Q: The target is a DUF6285 domain-containing protein from Comamonadaceae: MTVFVPDMPDLIRATVDYLEQDLLPTLTGYQRFHTHVGVNVLHIVLRQLTQGEALQAQEWLRLRELLDSQDALAELNRQLADALDDGSLPLDAPGLVPHLRATLHGALQINNPQWTVGHEPTAA

The starting minibinder is: SRPEIFEPIFRFAERIIDELGGENPKIQKYLKKILEASIRLYFFSPEEFRNIIKKLKKAADQSDPQTGDYLELLILALEALQSIFFNFDD

This is the structural model for those sequences.
């Protein structure tokens, strides 16, 4: 017997599809702008729900190797900040710049993936 | 999203700016101004942001390869921060 568990991303997706496809085209001015902002926020939540764990796992693995530490992800980020601040980690440390770049790309993928596509050179 | 990912980015930026200071004082002054604005969550108009990025990319192209890589990382950090604000700007 299979227990039915609502898939939260699918429920949110259905709501976003209604707002974006059915409601938004009927709106103008201030209401259209605010509804569009709400739709964008829900898309961020959807990407966090579907992609966030994988990105954080990859981030954690890079930080463990960089800092030789097995602490929780939030603590590893504080340790990295402290090591950069006090100079114990050199700027050319192997893996540092690749880690920061990968972390920033992950943040852009969650917050605004169209920014990443639009940032790459494209014809106007 | 997760503001703790930016603390290491700001520390990295501060060290790059300090180490660039003896080699390129105009770039150092400009970067410190940008970093201070970013830390206080002060955001730029789209035109101001575009001009800042253009100047930073030019500086990266004129720098040695390692400094250029560091500047490109700072550009990416600014884009990530501003992408949050562009989603919510009126």

A: None of these binders has been made or tested, so all structures and outcomes are predictions.

Q: The first round is E4S/Q66V. Binder Glu4 rests against target Asn77, and Gln66 grazes target Asp92. In which direction does the pair push binding?

A: Downward, in the prediction. Ser4 only brushes Asn77, Val66 has no lasting contact, and binder Arg2 loses target Gln56 and its salt bridge to Glu59. That loosening may be the cost, though either mutation could cause it.

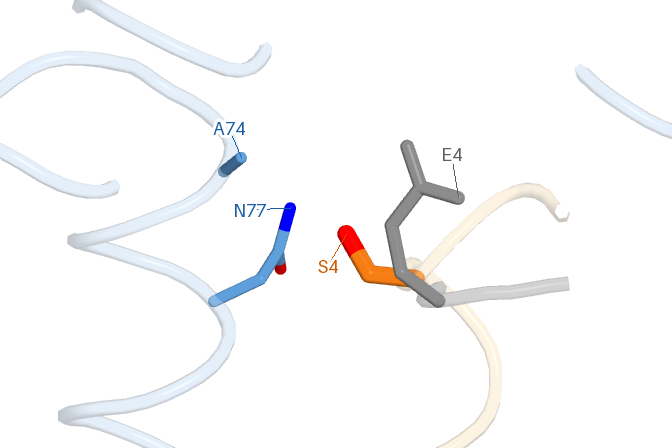
E4S near target Ala74 and Asn77, with the old side chain gray, the new one orange and target residues blue. Here and below, any dashes link polar atoms that lie close in one sampled model; only those that persist from model to model count as bonds in the text.

Q: Binder Asn87, in helix 4, skims target Asn40 and Asn112. Rate N87Q: helps, hurts, or neutral?

A: Neutral, as modelled. The longer amide reaches target Ile44, apparently to little benefit, so the starting design remains the parent.

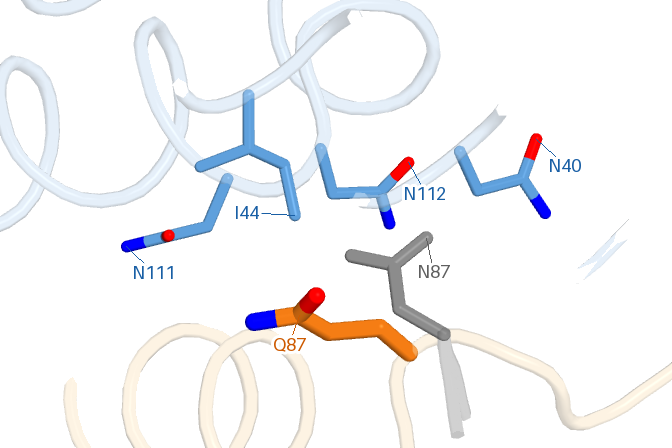
N87Q with target Asn40, Ile44, Asn111 and Asn112.

Q: E4D shortens the binder acid lying against target Asn77. Which binds more strongly, variant or parent?

A: Neither; their predictions look equivalent, and Glu4 stays. Asp4 hydrogen-bonds to Asn77, while binder Arg2 slips off target Gln56 but keeps its salt bridge. Either acid seems to fit.

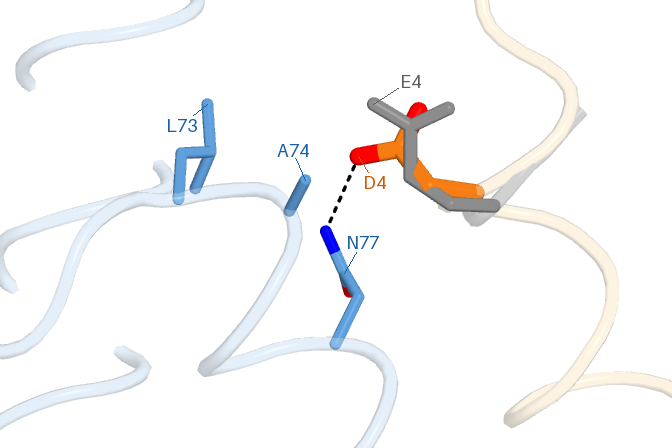
E4D beside target Leu73, Ala74 and Asn77.

Q: Binder Arg15 touches target Leu91 and hydrogen-bonds to the backbone of Leu84 and Leu89. Should I worry about R15Y?

A: Yes, binding is predicted to worsen. Tyrosine lies against Leu84 and Leu91 but makes neither hydrogen bond. Arginine can donate to several backbone carbonyls at once, which a ring probably cannot make up for.

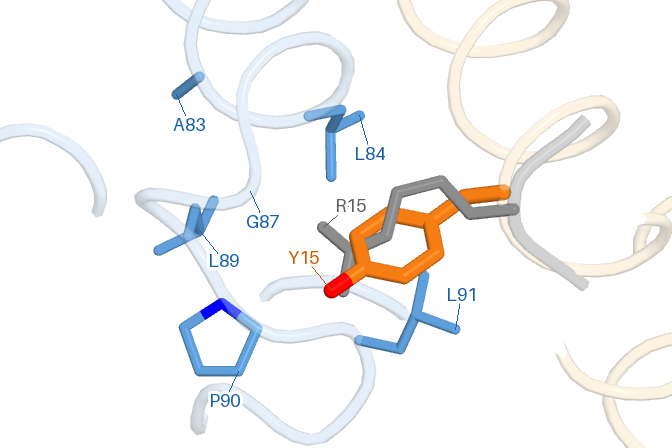
R15Y near target Leu84, Leu89 and Leu91.

Q: Binder Arg2 meets target Gln56 and Glu59, while Asn87 skims target Asn40 and Asn112. Which way does R2S/N87K move binding?

A: Its predicted strength falls. Ser2 holds nothing steadily, and Lys87 reaches target Ile44, as glutamine did. The missing salt bridge is a plausible cause, but the new lysine could also contribute.

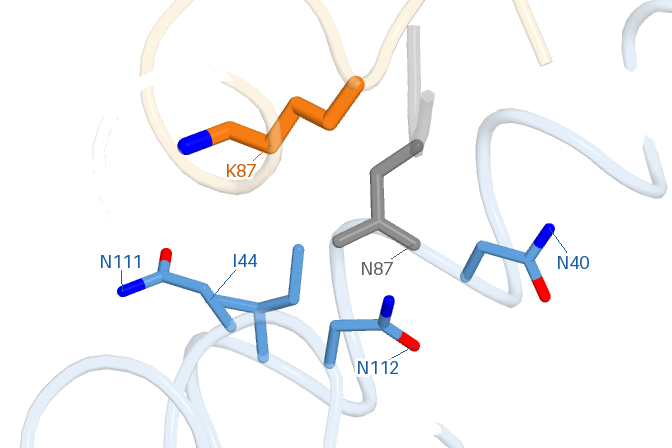
N87K among target Asn40, Ile44, Asn111 and Asn112.

Q: Binder Ile5 sits on target Thr103. Binder Tyr70 covers target Leu91 and Val97 and hydrogen-bonds to Leu91's backbone. How does I5Y/Y70Q rate?

A: It hurts predicted binding badly, leaving no reliable placement for the binder. Crowding at position 5 or losing the ring at 70 could be responsible.

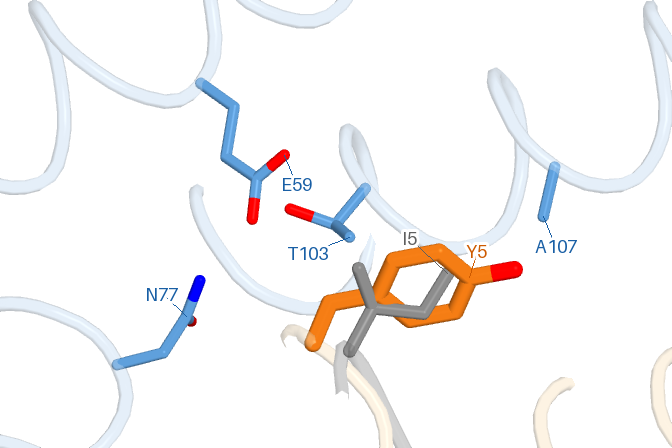
I5Y with target Glu59, Asn77, Thr103 and Ala107.

Q: In helix 1, binder Pro8 touches target Asn77, Leu80 and Ala81, and Arg11 touches target Ala81, Leu84 and Asp85. Rank P8W/R11F against the parent.

A: The parent is expected to bind more strongly. Trp8 hydrogen-bonds to Asn77 and extends to target Leu100, Thr103 and Leu104, while Phe11 keeps arginine's neighbors. But binder Phe12 loses target Leu96 and Val97. The bulk may displace the helix, and a positive charge beside Asp85 is gone too.

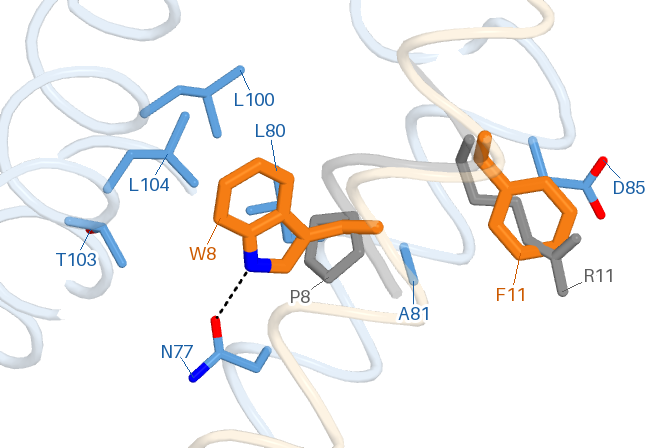
P8W/R11F against target Asn77, Leu80, Ala81, Asp85 and Leu104.

Q: Binder Phe12 nestles among target Leu91, Leu96, Val97 and Leu100. Might F12Y wreck binding?

A: It does weaken it in the model. Tyr12 keeps those partners and adds target Leu84, but its hydroxyl is probably costly to bury in such an oily pocket.

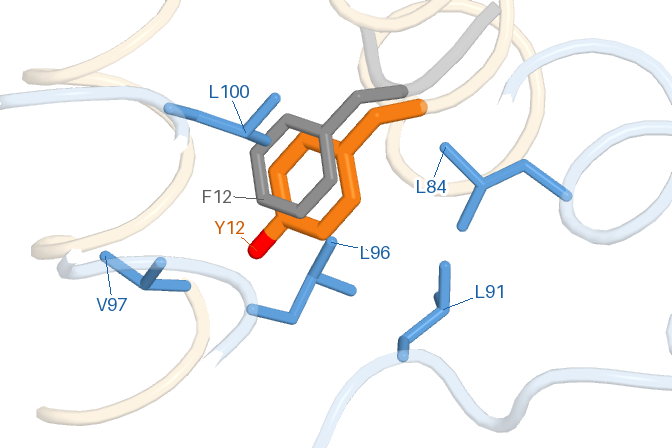
F12Y amid target Leu84, Leu91, Leu96, Val97 and Leu100.

Q: Binder Ala37, in helix 2, has no stable contact with the target. In which direction does A37Y push binding?

A: Upward, by prediction, so this becomes the parent. Tyr37 makes no stable contact either, but binder Asn87 now settles against target Asn40 and hydrogen-bonds to it through its own backbone. The effect looks indirect, perhaps through the arrangement of the binder's helices.

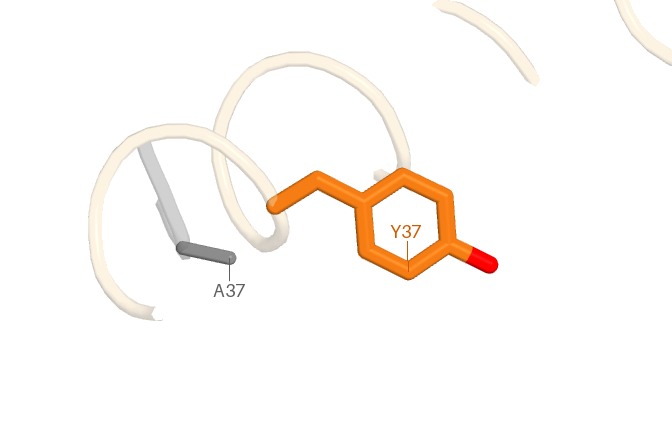
A37Y, with the old binder overlaid on the new pose and no target residue near enough to draw.

Q: In this parent, binder Phe12 touches target Leu84 as well as its earlier pocket, and Glu19 grazes target Leu91. Does F12Y/E19F help, hurt or do neither?

A: It hurts greatly, as computed. Tyr12 loses Val97, Phe19 still only grazes Leu91, and binder Glu79 loses a hydrogen bond to target Trp115. The hydroxyl is again suspect, though Phe19's share is unknown.

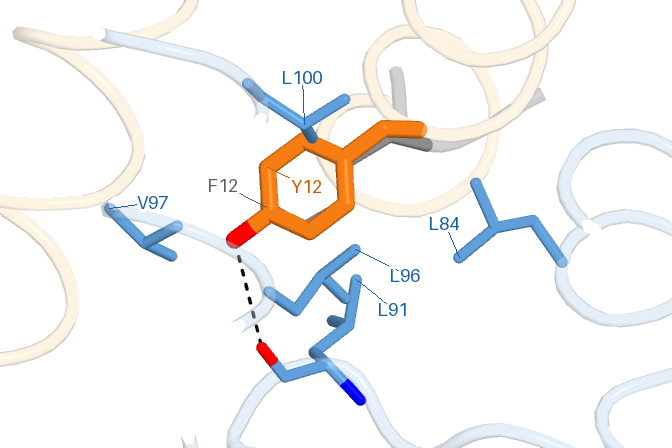
F12Y with target Leu84, Leu91, Leu96, Val97 and Leu100.

Q: R15Q replaces the binder arginine that bonds to the backbone of target Leu84 and Leu89. Is variant or parent stronger?

A: The parent, by a wide predicted margin. Gln15 touches Leu84 and Leu91 but, like tyrosine, forms neither hydrogen bond. Binder Phe49 and Phe86 also leave target Trp115. Arginine's reach and donor groups seem to anchor the pose.

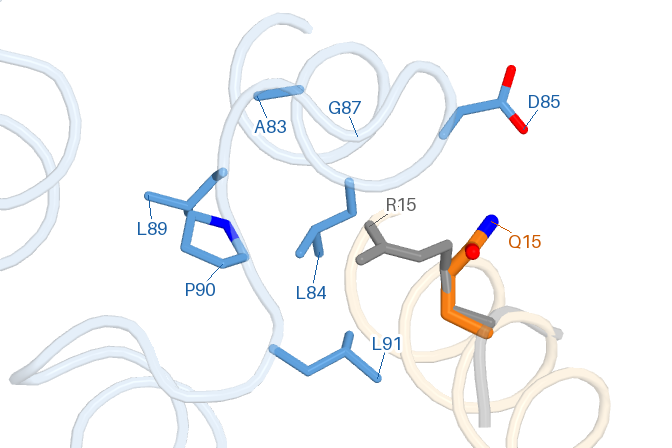
R15Q beside target Leu84, Asp85, Leu89 and Leu91.

Q: Binder Arg2 pairs with target Glu59 and touches Gln56, and binder Ser83's backbone hydrogen-bonds to target Asn112. Should R2Y/S83D worry me?

A: Yes, predicted binding drops sharply, and no dependable pose emerges. The pair removes a salt-bridge partner and may bury a charge near target Trp115; their effects can't be separated.

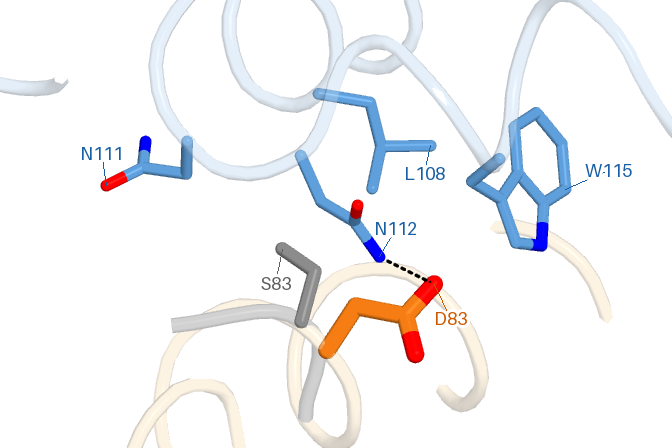
S83D near target Leu108, Asn111, Asn112 and Trp115.

Q: Binder Lys57, in helix 3, just brushes target Val117. Where does K57V send binding?

A: Steeply downward, in the model. Val57 has no steady partner, and binder Phe49 and Phe86 lose target Trp115, despite gains elsewhere. Lysine's faint contact doesn't explain so large a drop; valine's poor fit in helices might.

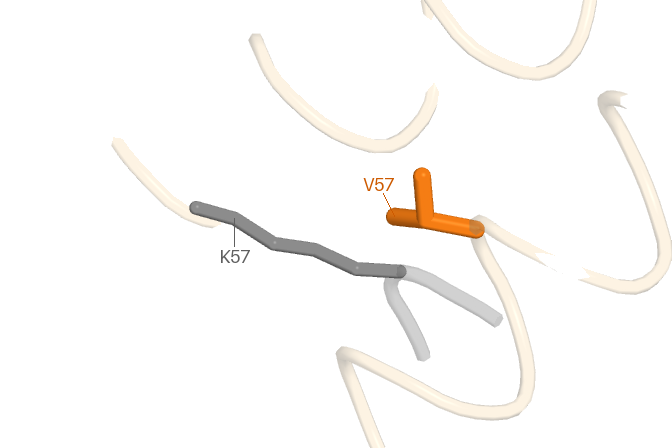
K57V, with the old binder superimposed on the new pose and no target residue close enough to show.

Q: Binder Glu19 skims target Leu91, and Leu76 lies against target Arg101, Leu104 and His105. What's your rating for E19D/L76P?

A: Very harmful to predicted binding, with no trustworthy complex. Proline in the middle of helix 4 would break backbone hydrogen bonding and remove leucine's nonpolar surface. It is the likelier culprit, although Asp19 isn't cleared.

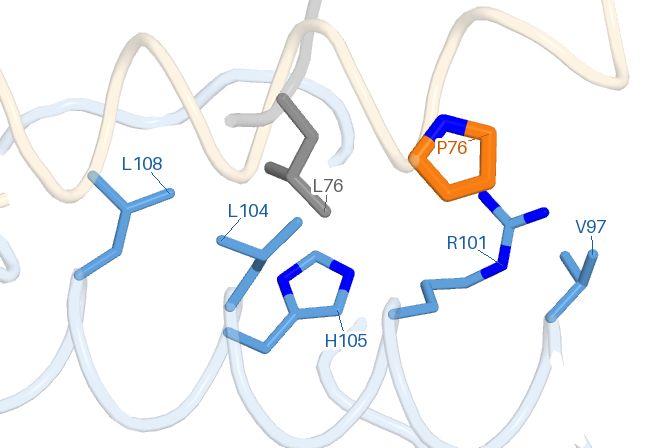
L76P, with the variant laid onto the parent's pose, near target Arg101, Leu104 and His105.

Q: Binder Asp64, in a loop, has no lasting target contact, and Phe86 leans on target Trp115. How does D64S/F86S rank against the parent?

A: The variant is predicted to be stronger and becomes the parent. Ser64 likewise has no partner. Ser86 still touches Trp115 and hydrogen-bonds to target Asn112, while binder Gln82 and Ser83 gain Trp115 and Ala80 gains target Leu108. A smaller side chain may let helix 4 sit closer, but neither mutation can be credited alone.

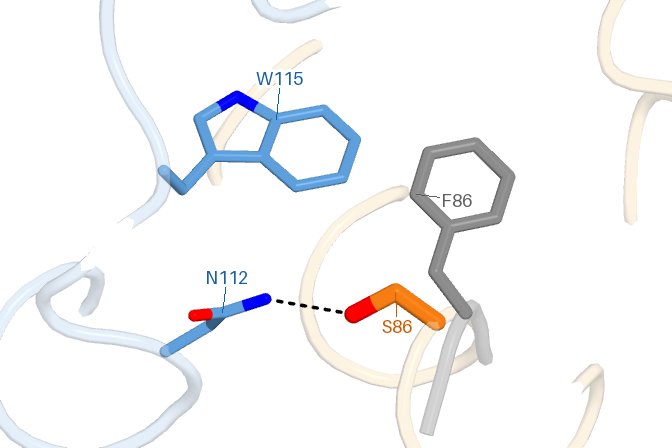
F86S beside target Asn112 and Trp115.

Q: Binder Glu7 touches target Ala81. Binder Glu79 lies against target Trp115 and Val117, hydrogen-bonding to Trp115 and the Gly118 backbone. Is E7R/E79D cause for concern?

A: Yes, binding is expected to weaken. Both replacements keep those contacts, so the cause is unclear. Elsewhere, binder Ile16 leaves target Leu91, and Ala80 loses its backbone hydrogen bond to target Asn111.

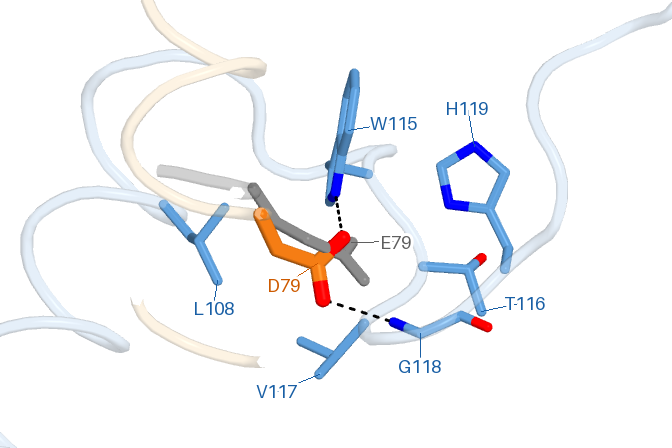
E79D with target Trp115, Val117 and Gly118.

Q: Which design is best overall?

A: The one carrying A37Y/D64S/F86S, predicted to bind far better than the start: SRPEIFEPIFRFAERIIDELGGENPKIQKYLKKILEYSIRLYFFSPEEFRNIIKKLKKAADQSSPQTGDYLELLILALEALQSIFSNFDD

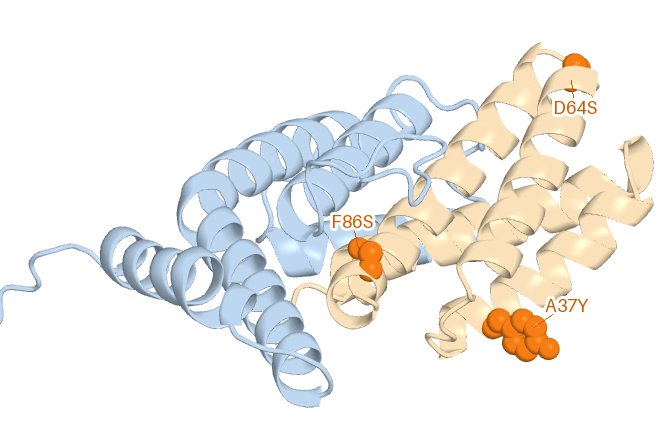
The final complex, with the target pale blue, the binder pale orange and side chains that differ from the start as orange spheres.

Q: What does this target want from a binder?

A: The predictions favor a nonpolar core with polar anchors at its edges. On binder helix 1, that means phenylalanine at 12 for the pocket around target Leu96 and Leu100, and arginine at 15 for the backbone of target Leu84 and Leu89. Binder Arg2 and Arg11 pair with target Glu59 and Asp85, and position 4 takes either acid.

On helix 4, binder Tyr70, Leu73 and Leu76 cover the target from Leu91 to His105. Binder Glu79 and the small, polar Ser83 and Ser86 engage target Asn111, Asn112 and Trp115. At the interface's margin or beyond, binder Tyr37 and Lys57 are favored.

The predictions argue against a hydroxyl at binder position 12, replacing Arg15, and valine at 57. Less certainly, since these came in paired mutations, they disfavor losing Arg2, large rings at 5, 8 and 11, an acid at 83 and proline within helix 4.